# Interface variants of a minibinder against eukaryotic translation initiation factor 6

The target was eukaryotic translation initiation factor 6.

Target sequence: MAVRASFENNNELGCFAKLTNAYCLVAIGGSENFYSVFEGELFGTIPVVHASIAGCRIIGRMCVGNRHGLLVPSSTTDQELQHIRNSLPDSVRIQRVEERLSALGNVTTCNDYVALVHPDLDRETEEILADVLKVEVFRQTVADQVLVGSYCVFSNQGGIVHPKTSIEDQDELSSLLQVPLVAGTVNRGSEVIGAGMVVNDWCAFCGLDTTSTELSVIESIFKLNEAQPSTIATNMRDSLIDSLA

Starting minibinder sequence: SPSSREREFARWVIERMSDEDIVEMVELMQMYFKELMKEVSKVPEEEWDAVTDAFLDRVFEEVKALKGEDFAEAFVVVFRIRFARSMKQIKASQ

Predicted starting complex, target first:
Amino acid sequence: MAVRASFENNNELGCFAKLTNAYCLVAIGGSENFYSVFEGELFGTIPVVHASIAGCRIIGRMCVGNRHGLLVPSSTTDQELQHIRNSLPDSVRIQRVEERLSALGNVTTCNDYVALVHPDLDRETEEILADVLKVEVFRQTVADQVLVGSYCVFSNQGGIVHPKTSIEDQDELSSLLQVPLVAGTVNRGSEVIGAGMVVNDWCAFCGLDTTSTELSVIESIFKLNEAQPSTIATNMRDSLIDSLA
Amino acid sequence: SPSSREREFARWVIERMSDEDIVEMVELMQMYFKELMKEVSKVPEEEWDAVTDAFLDRVFEEVKALKGEDFAEAFVVVFRIRFARSMKQIKASQ
Repeated sequence: MAVRASFENNNELGCFAKLTNAYCLVAIGGSENFYSVFEGELFGTIPVVHASIAGCRIIGRMCVGNRHGLLVPSSTTDQELQHIRNSLPDSVRIQRVEERLSALGNVTTCNDYVALVHPDLDRETEEILADVLKVEVFRQTVADQVLVGSYCVFSNQGGIVHPKTSIEDQDELSSLLQVPLVAGTVNRGSEVIGAGMVVNDWCAFCGLDTTSTELSVIESIFKLNEAQPSTIATNMRDSLIDSLA
Repeated sequence: SPSSREREFARWVIERMSDEDIVEMVELMQMYFKELMKEVSKVPEEEWDAVTDAFLDRVFEEVKALKGEDFAEAFVVVFRIRFARSMKQIKASQ
């Protein structure tokens, strides 16, 4: 299901959250209503962890992760790291990374199998991504933009790319990612999709300005209403049991 | 907060539930979470525990009628733990 939310009147939910199939990070300093929306959709499935990273609330741009792991900048404080470690499943590996280009969430994006990265990403960062997130890494642009984490969002089910992405490039990216893609927008025509929304295999969150057409595209391409009961049930049972520890 | 005995019973129930019942438990939890959030948002923080207790007494009877007593007992134990955790985080984040 795709739902609308706002972080203190800011529609750029991809800046204030990071959503995976194993956990969700949300920024501290939000409203009760913002947290209620995330908890209301994720309660009983995966933990929703309130965090800051390097003292900042734009956590969705500061980190990159999937079900296997979470990479955070080297400037993440020990207190922040310990809080995240204590709140996430033991199976999720957390590691600090020093990347010189820009914020991790802008220069990289991934699902559980594949990552797209800025063409000039440090080789060391590429190796850490592959090792910790268990992904195959491809150096790419999206609509000639190097900040692939800003202009592309994908799950294990589908993805949205910058609206100016050619059909040829969509087909190539879809082949690399092994998921269907659509060129589209969020938040009423914004092309900065990675900053505008977060998604996993069964849920998406986007800003309040997102149109009914944009929501319909998100629900369709990410197959949010086609979840597999047995796979989901195993994750749900484990989450419920973990609550009882 | 739930006792060790209550947690062990809830674990025993959840381990033995069908996949369909697990999905239904989580869907019910999400629905009741949204309802309880609406109720607690209308009152000062010092009333949250009392509102939560009254709410869960009512929910227990509703869930028991739908899915039976074992399911309802496990449901309320997990719900209370997770709701308290969520509210603690929300308060600490503001």

All structures and outcomes described here were predicted computationally, and none was measured experimentally.

## 1. S86V

The mutation S86V, in the binder's fourth helix, improved predicted binding over the starting design and became the running best. Ser86 had formed a hydrogen bond with target Glu39. Valine gave up that bond but stayed against Glu39 and also reached target Phe43, while binder Gln30 gained contact with target Glu41. A small hydrophobic group beside the aromatic ring was probably worth more than the serine hydroxyl.

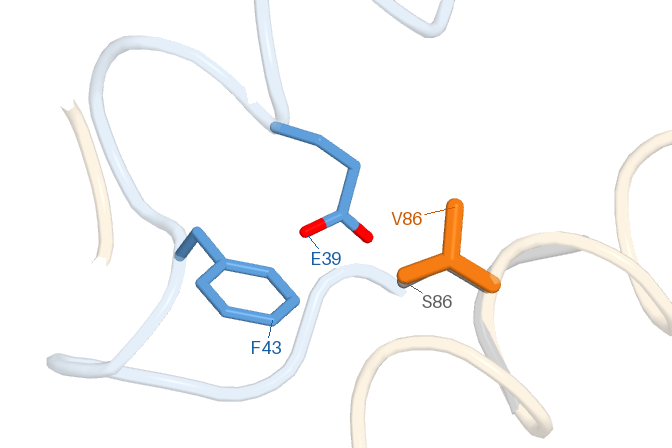
S86V beside target Glu39 and Phe43, with the old side chain in gray, the new one in orange and target residues in blue. Only one of the repeated predictions is pictured each time, with dashes for its possible hydrogen bonds; the text follows the consensus of the predictions, so the two can differ.

## 2. M17R

Predicted binding was essentially unchanged by M17R, which was not retained. This position, in the loop after the binder's first helix, hydrogen-bonded to target Arg237 through its backbone. Arginine preserved the bond, consistent with an interaction that depended little on the side chain.

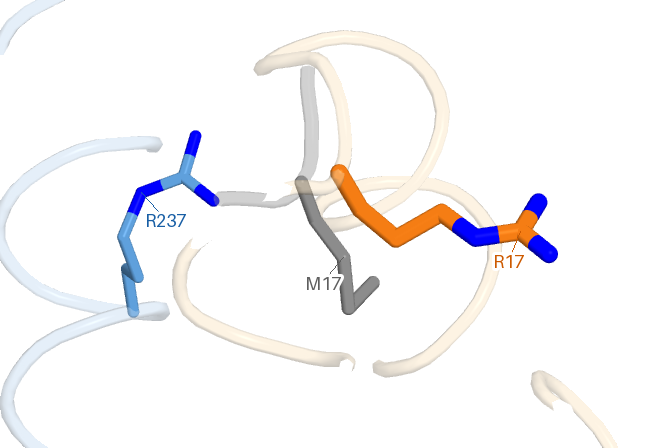
M17R shown with target Arg237.

## 3. V26F/Q30Y/R85E

The variant V26F/Q30Y/R85E came out far behind the running best in the prediction. In the binder's second helix, Phe26 kept valine's contacts with target Met236 and Leu240 but lost Gly44. Gln30 had hydrogen-bonded to the backbone of target Glu41 and Phe43, whereas Tyr30 lay against target Tyr113 and Gln178. In the fourth helix, Glu85 only grazed target Ser175, where arginine had had no stable partner.

The binder shifted as a whole, separating its Met29 from target Phe43 and its Phe33 from target Glu39. The new aromatic rings may have been too bulky for the original fit, although no mutation was tested alone.

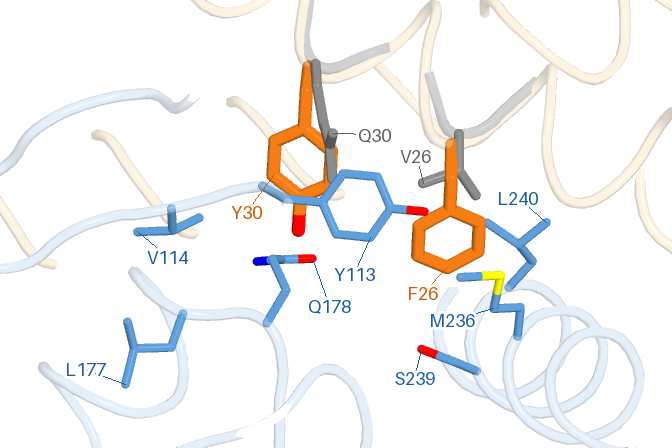
V26F/Q30Y, with the earlier binder superposed on the new pose, near target Tyr113, Gln178, Met236 and Leu240.

## 4. M37R

M37R, in the second helix, was predicted to weaken binding severely. Methionine had rested against target Glu32; arginine formed a salt bridge with that residue and a hydrogen bond with target Ser36, while binder Gln30 lost its packing against target Glu41. These contacts did not readily explain so large a loss. Possibly the new polar bonds failed to repay the cost of removing water from a charged group.

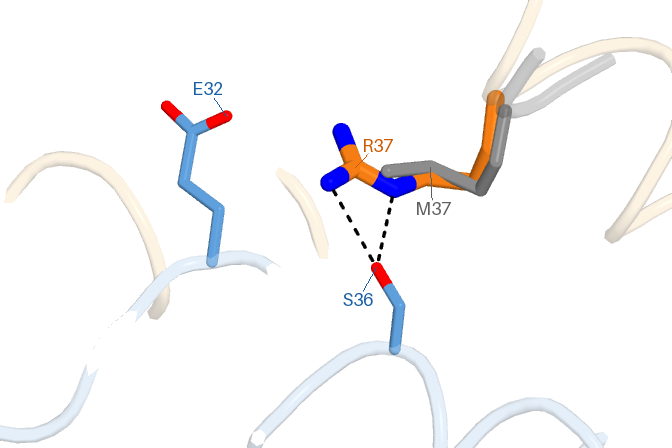
M37R alongside target Glu32 and Ser36.

## 5. Q30K

With Q30K, predicted binding stayed about level, and the running best stood. Lysine remained against target Glu41 but lacked glutamine's hydrogen bonds to the target backbone and its contact with Phe43. Binder Val26 and Ser93 also lost packing against target Leu240 and His50, respectively. The glutamine bonds thus appeared dispensable, perhaps because a positive charge near Glu41 compensated.

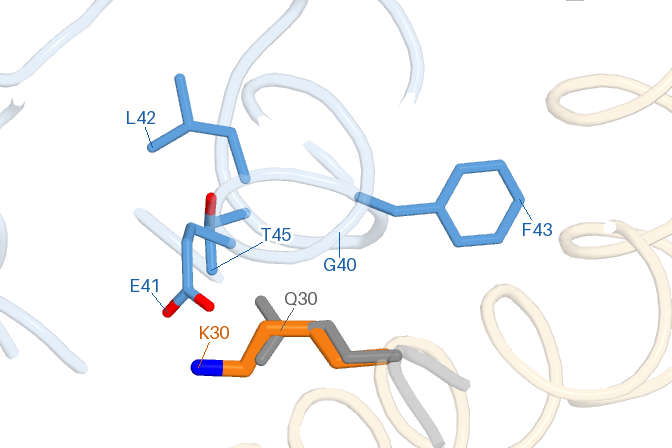
Q30K near target Gly40, Glu41, Leu42, Phe43 and Thr45.

## 6. Q94Y

The modelled interface deteriorated with Q94Y, at the binder's C terminus. Glutamine had only brushed target Gly30, Ser31 and Glu32, whereas tyrosine lay against Glu32 and hydrogen-bonded to its backbone. However, binder Ile90 no longer touched Glu32, and binder Ser93 lost packing against target His50. The ring may have made its contacts at the expense of more useful ones nearby.

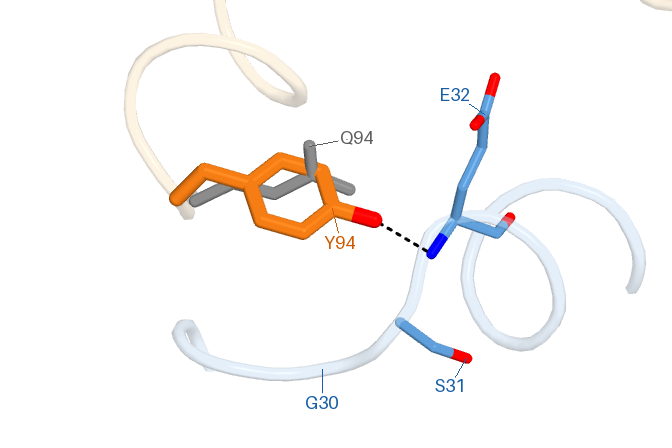
Q94Y next to target Gly30, Ser31 and Glu32.

## 7. L66D

L66D made no appreciable difference to predicted binding and was not carried forward. Neither leucine nor aspartate at this third-helix position made lasting contact with the target, which probably explained why such a marked change in chemistry was tolerated.

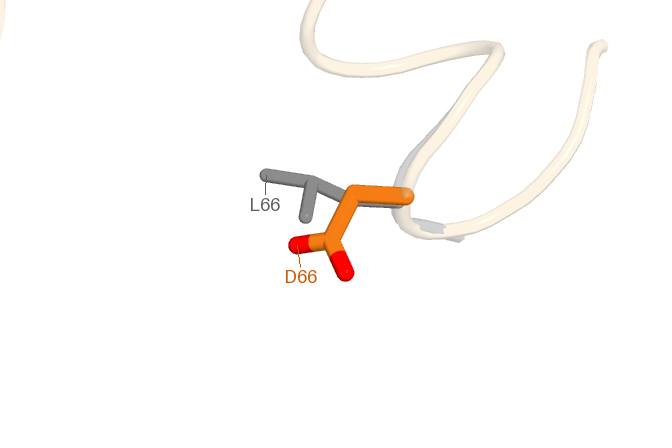
L66D, with no target residue near enough to be drawn.

## 8. V23I/Q30R/Q89S

Predicted binding was greatly reduced by V23I/Q30R/Q89S. In the second helix, Ile23 kept valine's contact with target Ala233 but lost Met236, and Arg30 still bonded to the backbone of target Glu41 but no longer to that of Phe43. In the fourth helix, Ser89 touched target His50 without glutamine's hydrogen bonds to Val48 and His50, presumably being too short. New contacts from binder Arg7 and Arg82 did not compensate, and the loss could not be assigned to any one mutation.

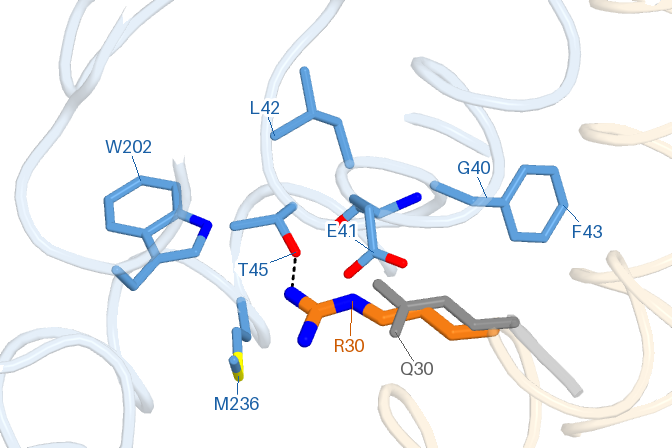
Q30R with target residues including Glu41, Phe43, Trp202 and Met236.

## 9. R11L/Q30T/R82H

R11L/Q30T/R82H came out behind in the prediction. Leu11, in the first helix, stayed on target Ile241 and added Leu244. Thr30 touched target Phe43 but made none of glutamine's backbone bonds. In the fourth helix, His82 kept a hydrogen bond to target Ser243 while losing arginine's bonds to Ser239. Binder Ile22 and Val26 both withdrew from target Leu240, and binder Ile90 from target Glu32. Looser hydrophobic packing was a plausible cause, whichever mutation produced it.

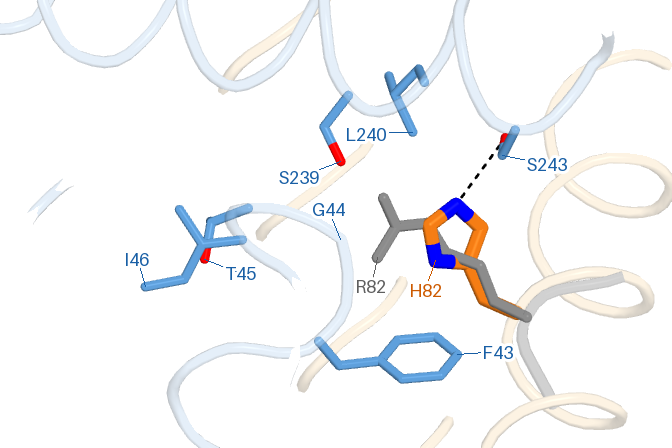
R82H among target residues including Phe43, Gly44, Ser239 and Ser243.

## 10. Q30K/R82Y/Q89R

The combination Q30K/R82Y/Q89R roughly matched the running best in the prediction and was not kept. Lys30 retained a bond to the backbone of target Glu41, while Tyr82 touched target Phe43 without arginine's bonds to Ser239 and Ser243. Arg89 exchanged glutamine's bonds to the target backbone for a salt bridge with Glu39. Binder Arg85 newly reached target Ser243, but binder Phe33 and Phe79 both lost target Phe43. Gains and losses may have cancelled.

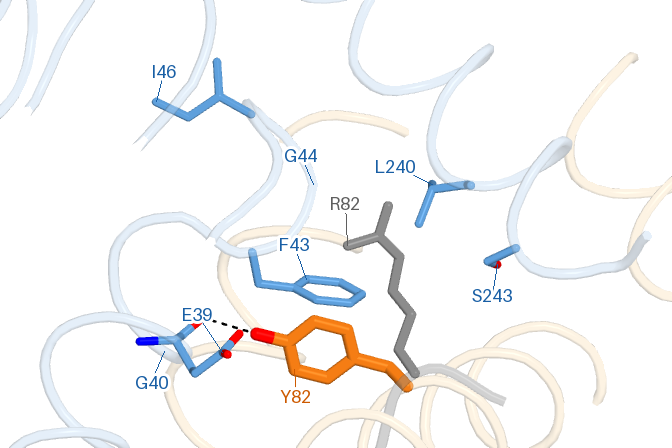
R82Y with target residues including Glu39, Phe43, Leu240 and Ser243.

## 11. I90Y

I90Y, in the fourth helix, caused the modelled interface to deteriorate sharply. Tyrosine preserved isoleucine's contacts with target Glu32 and Tyr35 and added hydrogen bonds to Ser36. Yet binder Met37 lost target Glu32, and the main-chain hydrogen bond between binder Ser93 and target Gly29 disappeared. As with Q94Y, a large ring near Glu32 seemed to disturb its neighbours.

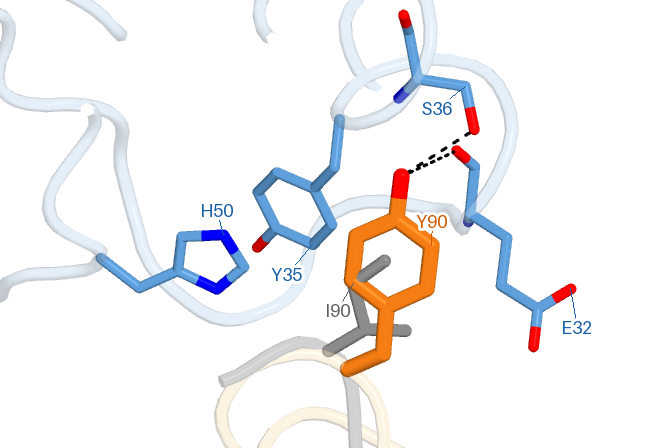
I90Y beside target Glu32, Tyr35, Ser36 and His50.

## 12. R82M

R82M was predicted to strengthen binding and joined S86V in the running best. Methionine gave up arginine's hydrogen bonds to target Ser239 and Ser243 but fitted against Phe43, Gly44 and Ser243, and binder Met25 gained contact with target Leu240. A flexible, uncharged chain probably suited this largely hydrophobic patch. Histidine and tyrosine had been tried here only alongside other mutations, so their individual effects remained unknown.

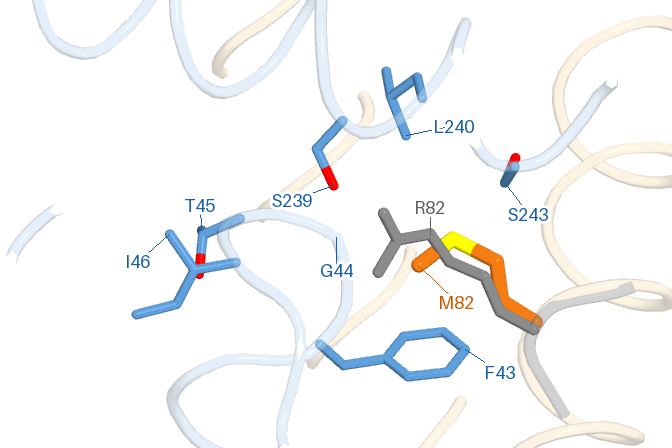
R82M with target residues including Phe43, Gly44, Ser239, Leu240 and Ser243.

## 13. I22V/V78T/Q89R

I22V/V78T/Q89R came out ahead in the prediction, and all three mutations were carried forward. In the second helix, the shorter Val22 kept target Met236 and Arg237 but released Leu240. Thr78, in the fourth helix, retained valine's contact with target Leu244 and now reached Leu240, as did binder Met82. Arg89 again replaced bonds to the target backbone with a salt bridge to Glu39, while staying against His50. Charge pairing and repacking around Leu240 may both have helped, but neither was isolated, and Q89R had also appeared in a neutral variant.

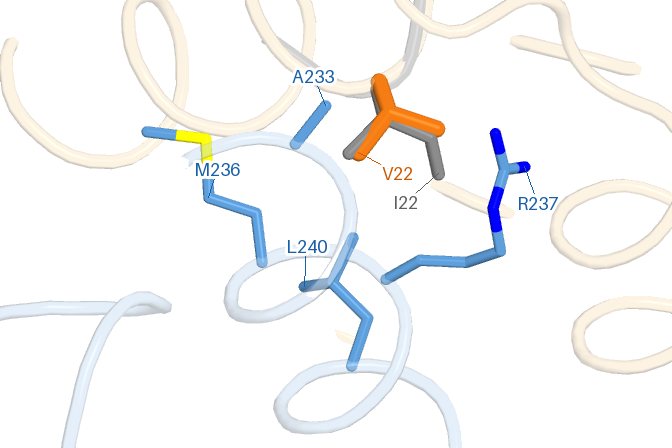
I22V near target Ala233, Met236, Arg237 and Leu240.

## 14. Q94K

Q94K left predicted binding much as it was and was not adopted. Lysine turned glutamine's glancing contact with target Glu32 into a salt bridge. At a chain end that was probably mobile and exposed to water, such a pair may have contributed little. Unlike tyrosine, lysine left the neighbouring contacts intact.

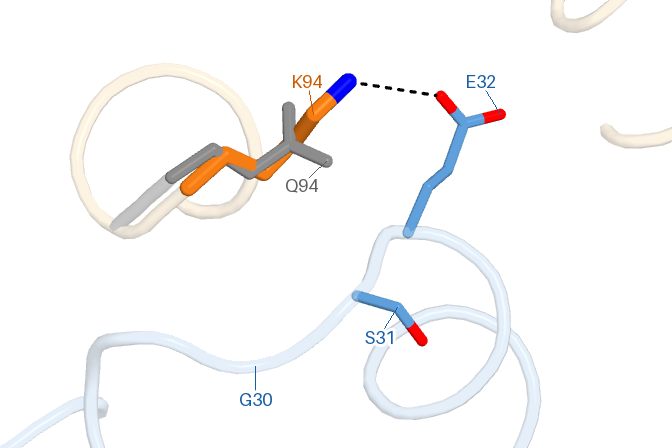
Q94K alongside target Gly30, Ser31 and Glu32.

## 15. S41K

The modelled interface neither improved nor deteriorated noticeably with S41K, so serine was kept. At this second-helix position, a hydrogen bond to target Glu32 gave way to one with Asn33, and binder Arg11 gained a bond to the backbone of target Leu244. The peripheral polar contacts appeared roughly interchangeable.

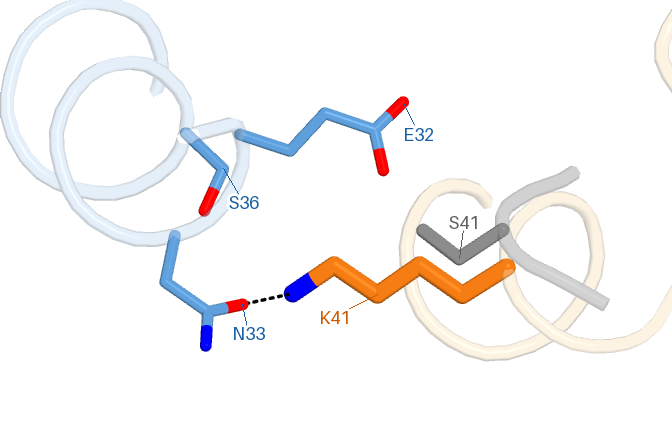
S41K next to target Glu32, Asn33 and Ser36.

## The final design and the preferences of the target

The best design overall carried I22V/V78T/R82M/S86V/Q89R and came out far ahead of the starting design in the prediction, with a confidently modelled interface.

Final sequence: SPSSREREFARWVIERMSDEDVVEMVELMQMYFKELMKEVSKVPEEEWDAVTDAFLDRVFEEVKALKGEDFAEAFVVTFRIMFARVMKRIKASQ

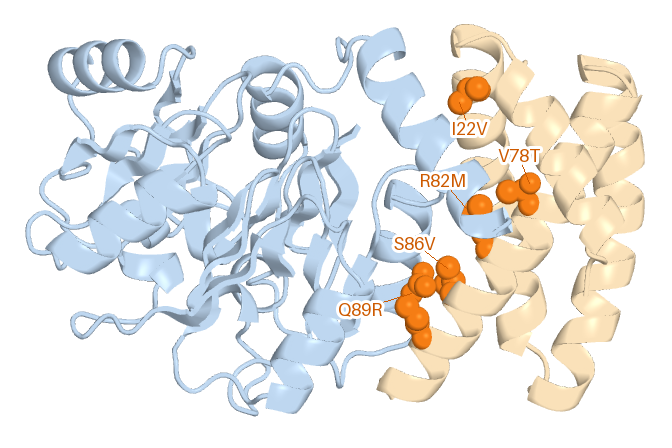
The final complex, with the target in pale blue, the binder in pale orange and side chains that differ from the start as orange spheres.

The predictions favored a mainly hydrophobic binder face over target Phe43, Met236, Leu240, Ile241 and Leu244. Binder Met29, Phe33, Phe79, Met82 and Val86 surrounded Phe43, while binder Ile14, Val22, Val23, Met25, Val26 and Thr78 covered the target helix bearing the others. The clearest preferences, each shown by a single mutation, were for flexible, nonpolar methionine at position 82 and compact valine at 86, even at the cost of hydrogen bonds.

Around this core, the favored design paired binder Asp19, Lys34 and Arg89 with target Arg237, Glu41 and Glu39, respectively, and binder Ser93 bonded to target Gly29 and His50. Binder position 30 accepted glutamine or lysine, and positions 17, 41, 66 and 94 each tolerated a charged replacement without predicted gain.

Near target Glu32, the predictions favored keeping the nonpolar Met37 and Ile90 of the binder, and avoiding arginine at 37 and tyrosine at 90 or 94. Less certainly, they disfavored placing aromatic rings at both 26 and 30. Overall, they favored preserving close hydrophobic packing over adding polar bonds that disturbed it.